Engineer: The target's only tryptophan lies on a strand at the binding site. The protein is an iron-sulfur binding protein from Bacillota, possibly just one domain of it, and the starting design is a 70-residue minibinder.

Target: MNVLFTEEATRQLDTMVRQQGDPAPALRIAVTGQCHCGSIHFGMAWEQSPRPDDIVLEHGDLRVVVDPASAPHLDEATIDYRSDPMNSGFLVRAAAGGGCGCGG

Starting design: MEIEEYEVKGVKIRIITDFYNGMAYLEVEDEEGEPYIAMFDSYKSEREKRRILRKIRRRARRIRRLLLAQ

The two are predicted to dock like this:
């Protein structure tokens, strides 16, 4: 599976993981909800103990873990970060696999 | 999972605690409906959970103040 991280997201995550201490944790990205129009909601967390069935992606020095149930929704997704006064945070944009209607 | 949600000037602010993964995060859905994760952290204890939620609520209050100042 493949996930794209923008330059902004990479820079921000590098900073944050360095602040987490040693050893550095993995970043977990998981689906936390779905709505009827295909909007998929994701959560992020620092993961100290990845599970054996987690999918592990490496992005520089950062390990990213995704549970098997979340993986189909994150394949070809883009992880972006925006730093605006009102809009600072991570955006997880699922791949548009054929238009609006579902995130599957 | 616990969700605390409110809306300010058309912007939805959600504070989510996921007990299964031991994580807490702040999700903001802007006026155009695109959600973003403004802050996240993980916890292993009730003390850490309370500390993280205090930080998340402080950030949420700052966002609310900025929205109301527009």
């Amino acid at each position: 599976m493949n996930v794209l991280f923008t330059e902004e997201a990479t820079r921000q995550l590098d900073t944050m993981v360095r602040q987490q201490g040693d050893p550095a944790p993995a970043l977990r990205i998981a689906v936390t909800g779905q709505c009827h129009c295909g909007s998929i909601h994701f959560g992020m967390a620092w993961e100290q103990s990845p599970r054996p069935d987690d999918i592990v992606l490496e992005h520089g020095d950062l390990r990213v873990v995704v549970d098997p149930a979340s993986a189909p929704h994150l394949d070809e997704a883009t992880i972006d970060y925006r730093s605006d006064p009102m809009n600072s945070g991570f955006l997880v944009r699922a791949a548009a696999g054929g238009g609006c209607g579902c995130g599957g | 999972m616990e969700i605390e949600e409110y809306e300010v000037k058309g912007v939805k602010i959600r504070i989510i605690t996921d007990f299964y993964n031991g994580m807490a995060y702040l999700e903001v859905e802007d006026e155009e409906g695109e959600p973003y994760i403004a802050m996240f952290d993980s916890y292993k204890s009730e003390r850490e959970k309370r500390r993280i939620l205090r930080k998340i609520r402080r950030r949420a209050r700052r966002i609310r103040r900025l929205l109301l100042a527009q």

Analyst: Every structure and outcome here comes from a prediction model, and real binding may differ. At the start, binder Y25 hydrogen-bonds to target T32, binder I37 pairs backbones with target F90, and binder F40 rests against a hydrophobic patch including target W46.

Engineer: What does M39->P do, on the binder's fourth strand?

Analyst: The modelled interaction gets stronger, and this becomes the current lead. The methionine has no consistent partner, whereas proline sits against target M44, W46 and F90. Its compact ring probably suits that greasy patch, though contacts also shift elsewhere.

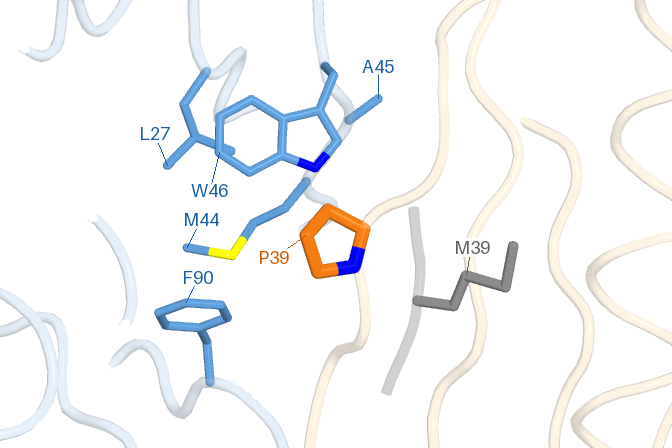
M39->P near target M44, W46 and F90, with the old binder overlaid on the new pose: old side chain gray, new orange, target residues blue. In every panel, a dashed line is a polar contact in that particular model; some don't hold up in repeat predictions, and the text doesn't count them.

Engineer: And Y25->F, on the third strand?

Analyst: Predicted affinity is essentially unchanged, so tyrosine stays. Removing the hydroxyl costs the hydrogen bond to target T32, but the ring still lies against T32 and G43, which may matter more.

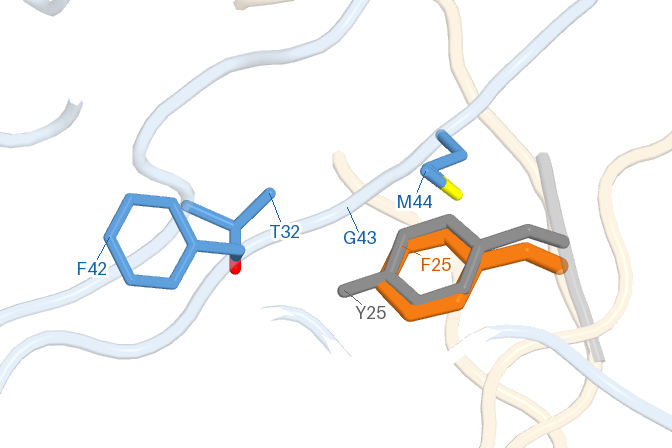
Y25->F beside target T32 and G43.

Engineer: How does the loop swap S42->D fare?

Analyst: It is a large predicted loss. Backbone pairing with target W46 survives, but serine's additional hydrogen bond to that backbone goes. Aspartate also puts a negative charge beside target E47, so repulsion likely contributes.

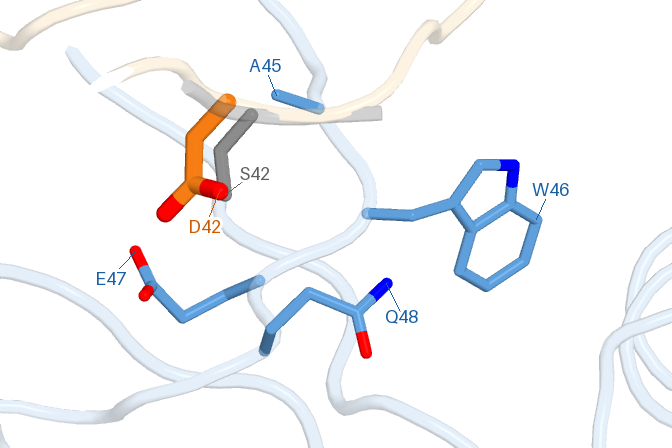
S42->D beside target W46 and E47.

Engineer: What about P35->R + A38->N, both on the fourth strand?

Analyst: Predicted affinity is much higher, and both enter the current lead. Proline only grazes target F90 and L91, while arginine reaches H41. Alanine has no regular contact, while asparagine's amide hydrogen-bonds to the backbone of target S88. Either swap, or both, could be responsible.

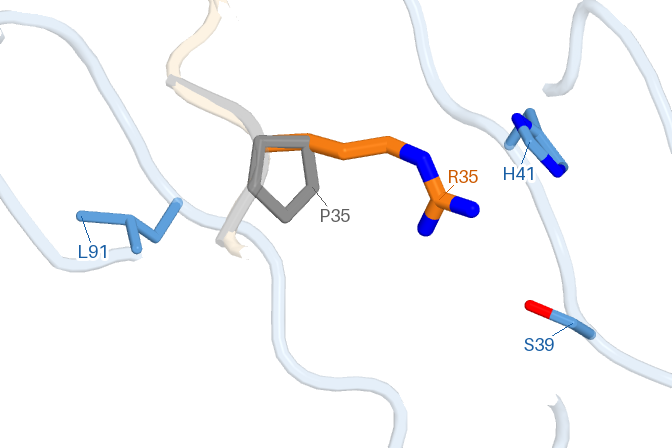
P35->R with target H41 and L91.

Engineer: What does Y25->F do in this background?

Analyst: The score again holds level, and tyrosine remains. Phenylalanine keeps the packing on target T32 and G43 without the hydrogen bond.

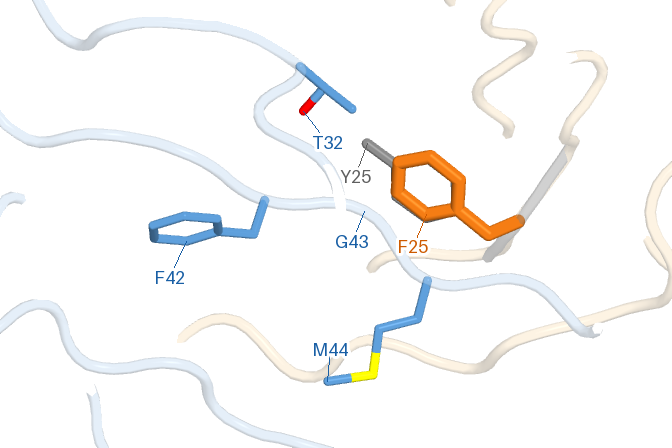
Y25->F with target T32, F42 and G43.

Engineer: Suppose E34->K reverses a charge on the fourth strand?

Analyst: The modelled interaction is about as strong, and the swap is left out. Lysine gives up the salt bridge to target R93 but still leans on L91, suggesting that the charge pair contributes little.

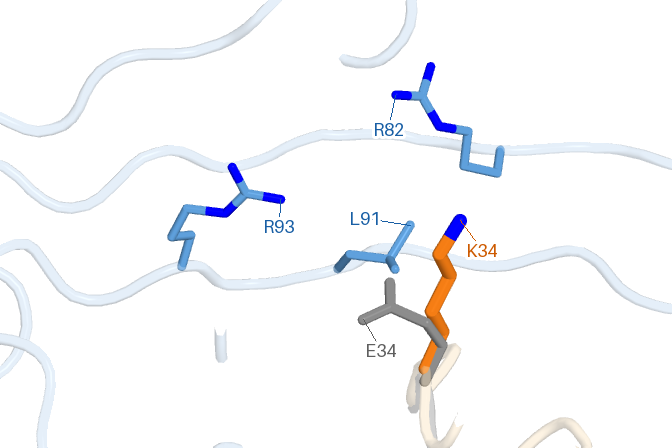
E34->K near target L91 and R93.

Engineer: How about I37->L + Q70->E, the latter at the binder's C-terminus?

Analyst: That design is inferior by the score. Leucine keeps isoleucine's contacts with target F42, G43 and M44 and adds packing on F90. Glutamate touches target M86, as glutamine does. Binder Y20 loses its backbone hydrogen bond to target R51, but the cause is unclear and neither swap can be singled out.

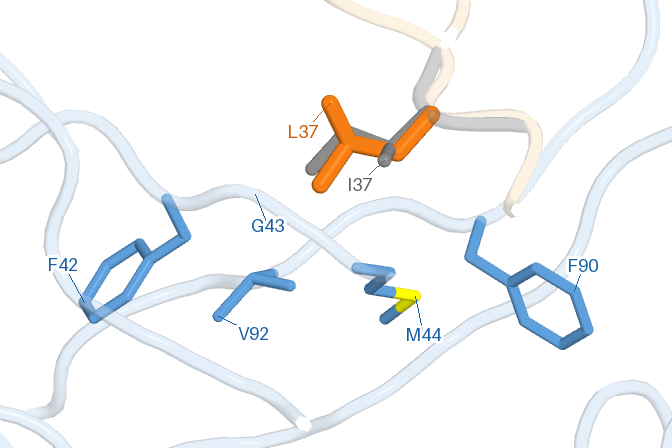
I37->L among target F42, G43, M44 and F90.

Engineer: And F40->P, in the loop after the fourth strand?

Analyst: It is expected to reduce affinity sharply. In the current lead, F40 engages target W46 through its backbone, and proline keeps that bond. Binder Y36 loses contact with target S88, but other contacts appear, so they explain little. A second consecutive proline may strain the loop.

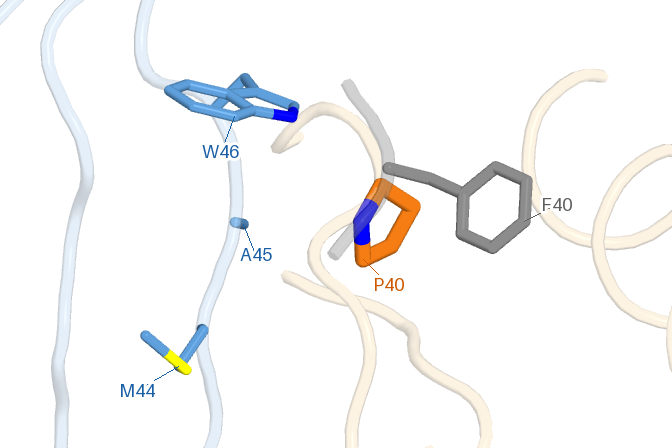
F40->P beside target M44, A45 and W46.

Engineer: What comes of D30->E, on the third strand?

Analyst: The modelled interaction gets weaker. Aspartate only brushes target N87. The longer glutamate hydrogen-bonds to it but also approaches target D84, and that repulsion plausibly outweighs the new bond.

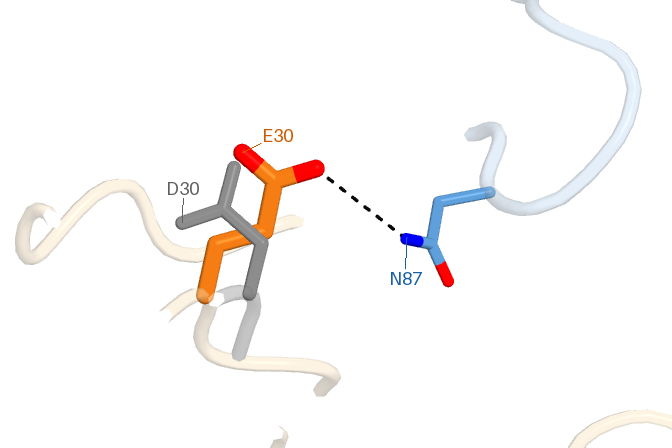
D30->E near target N87.

Engineer: What about the loop swap D41->L?

Analyst: There is no clear predicted change, so aspartate stays. It hardly reaches target A45 and W46, whereas leucine settles against W46 and Q48, and binder S42 gains hydrogen bonds to Q48. Extra contacts do not guarantee a gain.

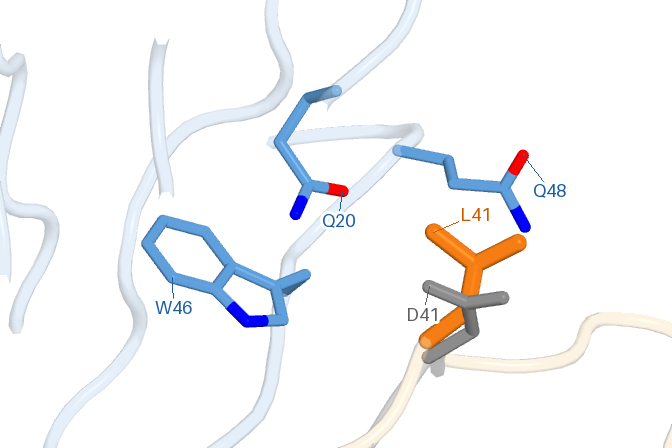
D41->L with target W46 and Q48.

Engineer: And N21->H, in the loop before the third strand?

Analyst: This is expected to enhance affinity and joins the current lead. Asparagine rests only on target R28. Histidine keeps that contact, extends to A30 and hydrogen-bonds to target D67. A flat, polar ring seems to suit a spot offering both packing and an acidic partner.

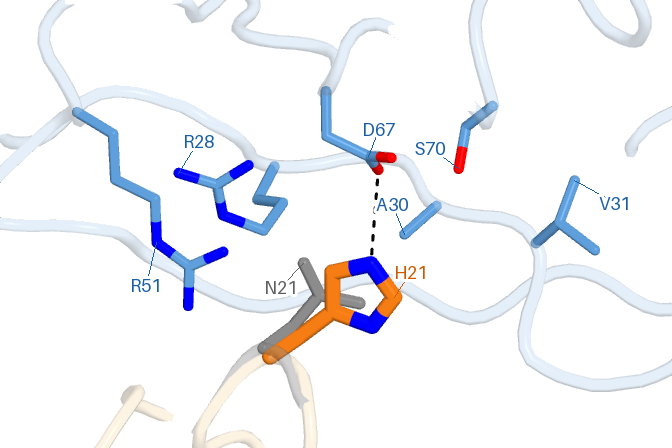
N21->H among target R28, A30 and D67.

Engineer: How does P39->I + Q70->L compare?

Analyst: Predicted affinity is lower. Isoleucine covers the same patch as proline and also reaches target M16, while leucine takes over glutamine's contact with target M86. Binder I37 shifts off target G43 and onto F90. Proline's backbone constraint may be missed, but the swaps cannot be separated.

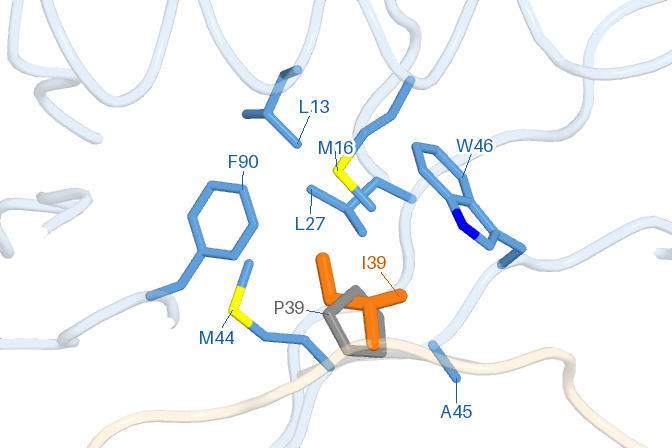
P39->I with target M16, L27, M44, W46 and F90.

Engineer: What about T17->V, on the second strand, in T17->V + Y25->F?

Analyst: The pair scores about the same and is not kept. Neither threonine nor valine engages the target consistently. Phenylalanine again preserves the ring packing without the bond to target T32, and binder R35 loses its hydrogen bond to target H41.

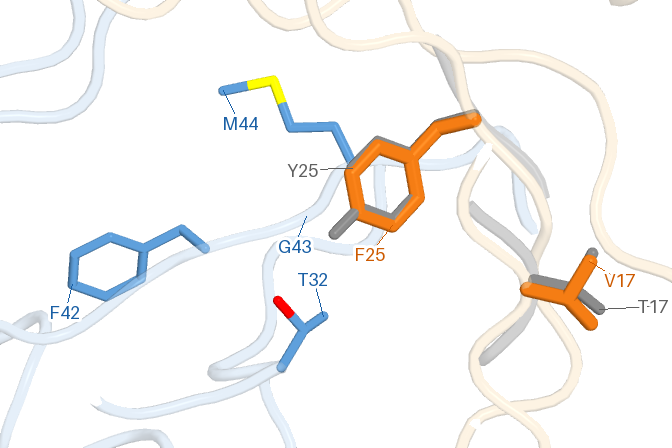
Y25->F, from T17->V + Y25->F, beside target T32 and G43.

Engineer: What happens with R35->Y?

Analyst: The modelled interaction gets much weaker. Tyrosine touches and hydrogen-bonds to target H41 just as arginine does, so local contacts do not explain it. Elsewhere, binder Y20 and K44 lose their bonds to target R51 and S49. Arginine's charge or flexibility may help hold the pose.

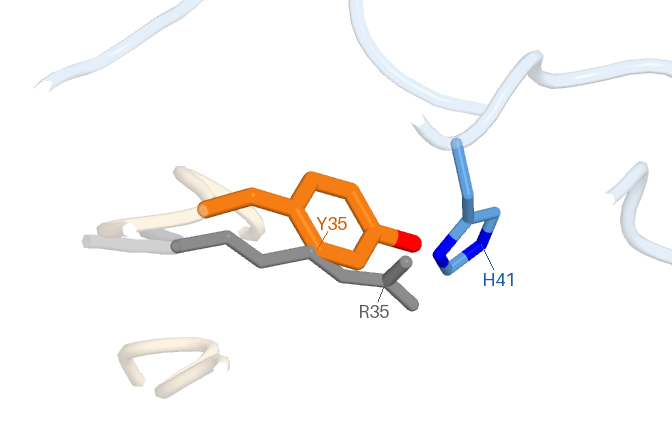
R35->Y beside target H41.

Engineer: And L66->W + L67->Y, on the binder's helix?

Analyst: Predicted affinity holds steady, and both leucines stay. Position 66 skims target P85 and M86 with either side chain. Tyrosine keeps leucine's packing on M86 and adds hydrogen bonds to its backbone and to N87, while binder Q70 slips off M86.

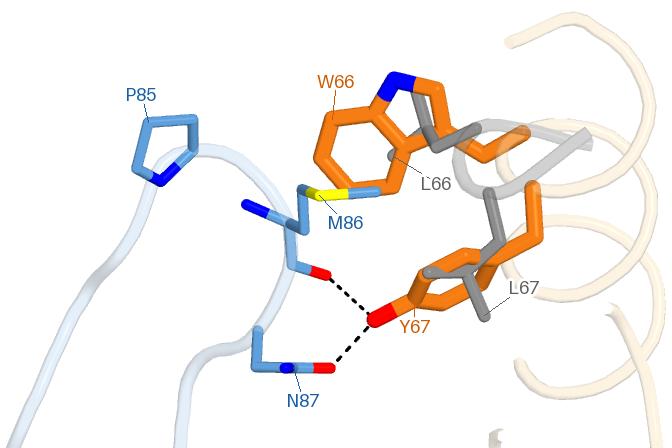
L66->W + L67->Y near target P85, M86 and N87.

Engineer: What does Q70->M do?

Analyst: It makes no appreciable difference to the score and is not adopted. Both side chains rest on target M86, so a more hydrophobic terminus apparently adds little.

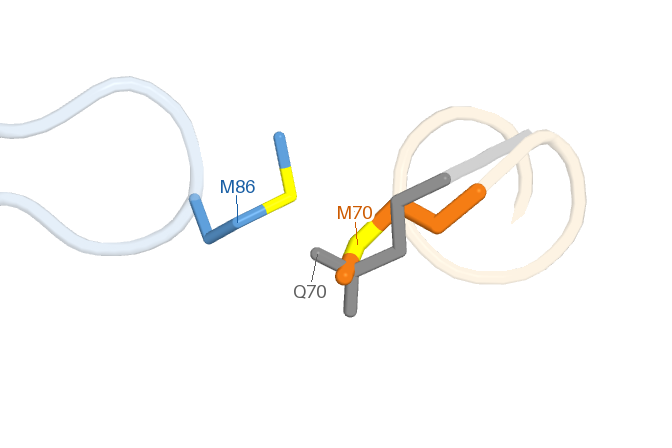
Q70->M beside target M86.

Engineer: How about I37->V + F40->L?

Analyst: A large predicted loss follows. The shorter valine touches target M44 and F90 but no longer reaches F42 and G43. Leucine keeps the backbone bond to target W46. Lost packing at 37 is a plausible cause, though removing the ring at 40 could matter too.

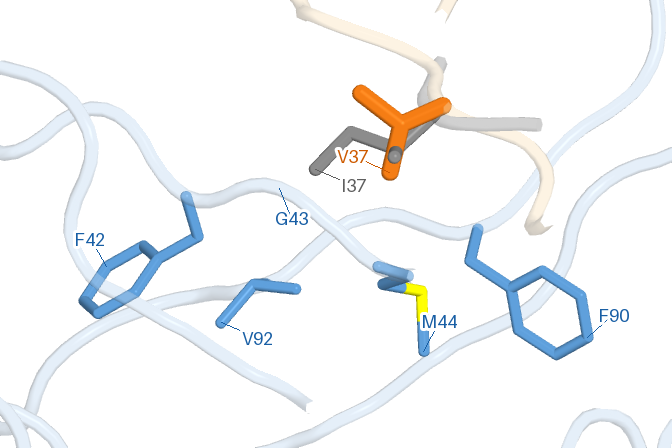
I37->V among target F42, G43, M44 and F90.

Engineer: And L67->Q?

Analyst: The modelled interaction stays about even, so leucine remains. Glutamine still lies against target M86 and adds a hydrogen bond to N87, while binder I37 loses touch with target G43.

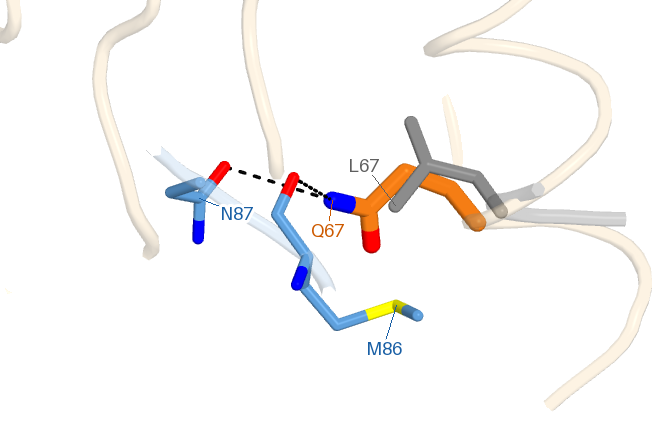
L67->Q beside target M86 and N87.

Engineer: Which design comes out best overall?

Analyst: The one carrying N21->H + P35->R + A38->N + M39->P. It is far superior to the start by the score, and its predicted interface is confident.

Final design: MEIEEYEVKGVKIRIITDFYHGMAYLEVEDEEGERYINPFDSYKSEREKRRILRKIRRRARRIRRLLLAQ

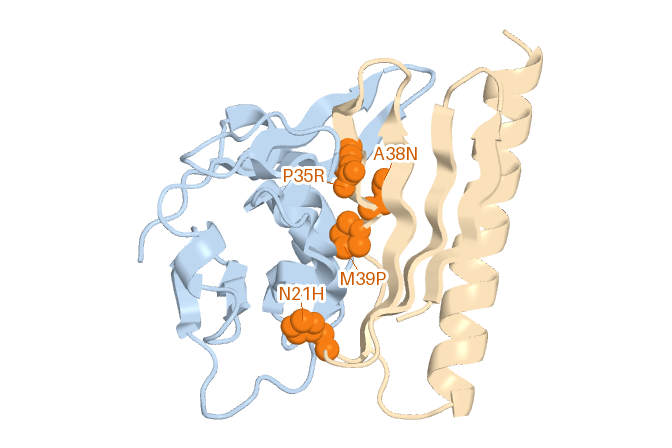
The whole final complex, target pale blue and binder pale orange, with side chains that differ from the start as orange spheres.

Engineer: So what does this target want from a binder?

Analyst: The predictions favor a strand and following loop that pair backbones with target F90 and W46 and cover the hydrophobic surface around M44. On the binder, that means compact proline at 39 and probably isoleucine at 37, although its replacements appear only alongside other swaps. They also favor arginine at 35 against target H41, together with asparagine at 38 bonding to the S88 backbone.

Around that core, they favor histidine at binder 21 for target R28, A30 and D67, and small, neutral serine at 42. Either tyrosine or phenylalanine serves at 25. Binder positions 34, 41, 66, 67 and 70 tolerate some change without predicted benefit.

The predictions argue against aspartate at binder 42 and glutamate at 30, which approach target E47 and D84, and against proline at 40 or tyrosine at 35.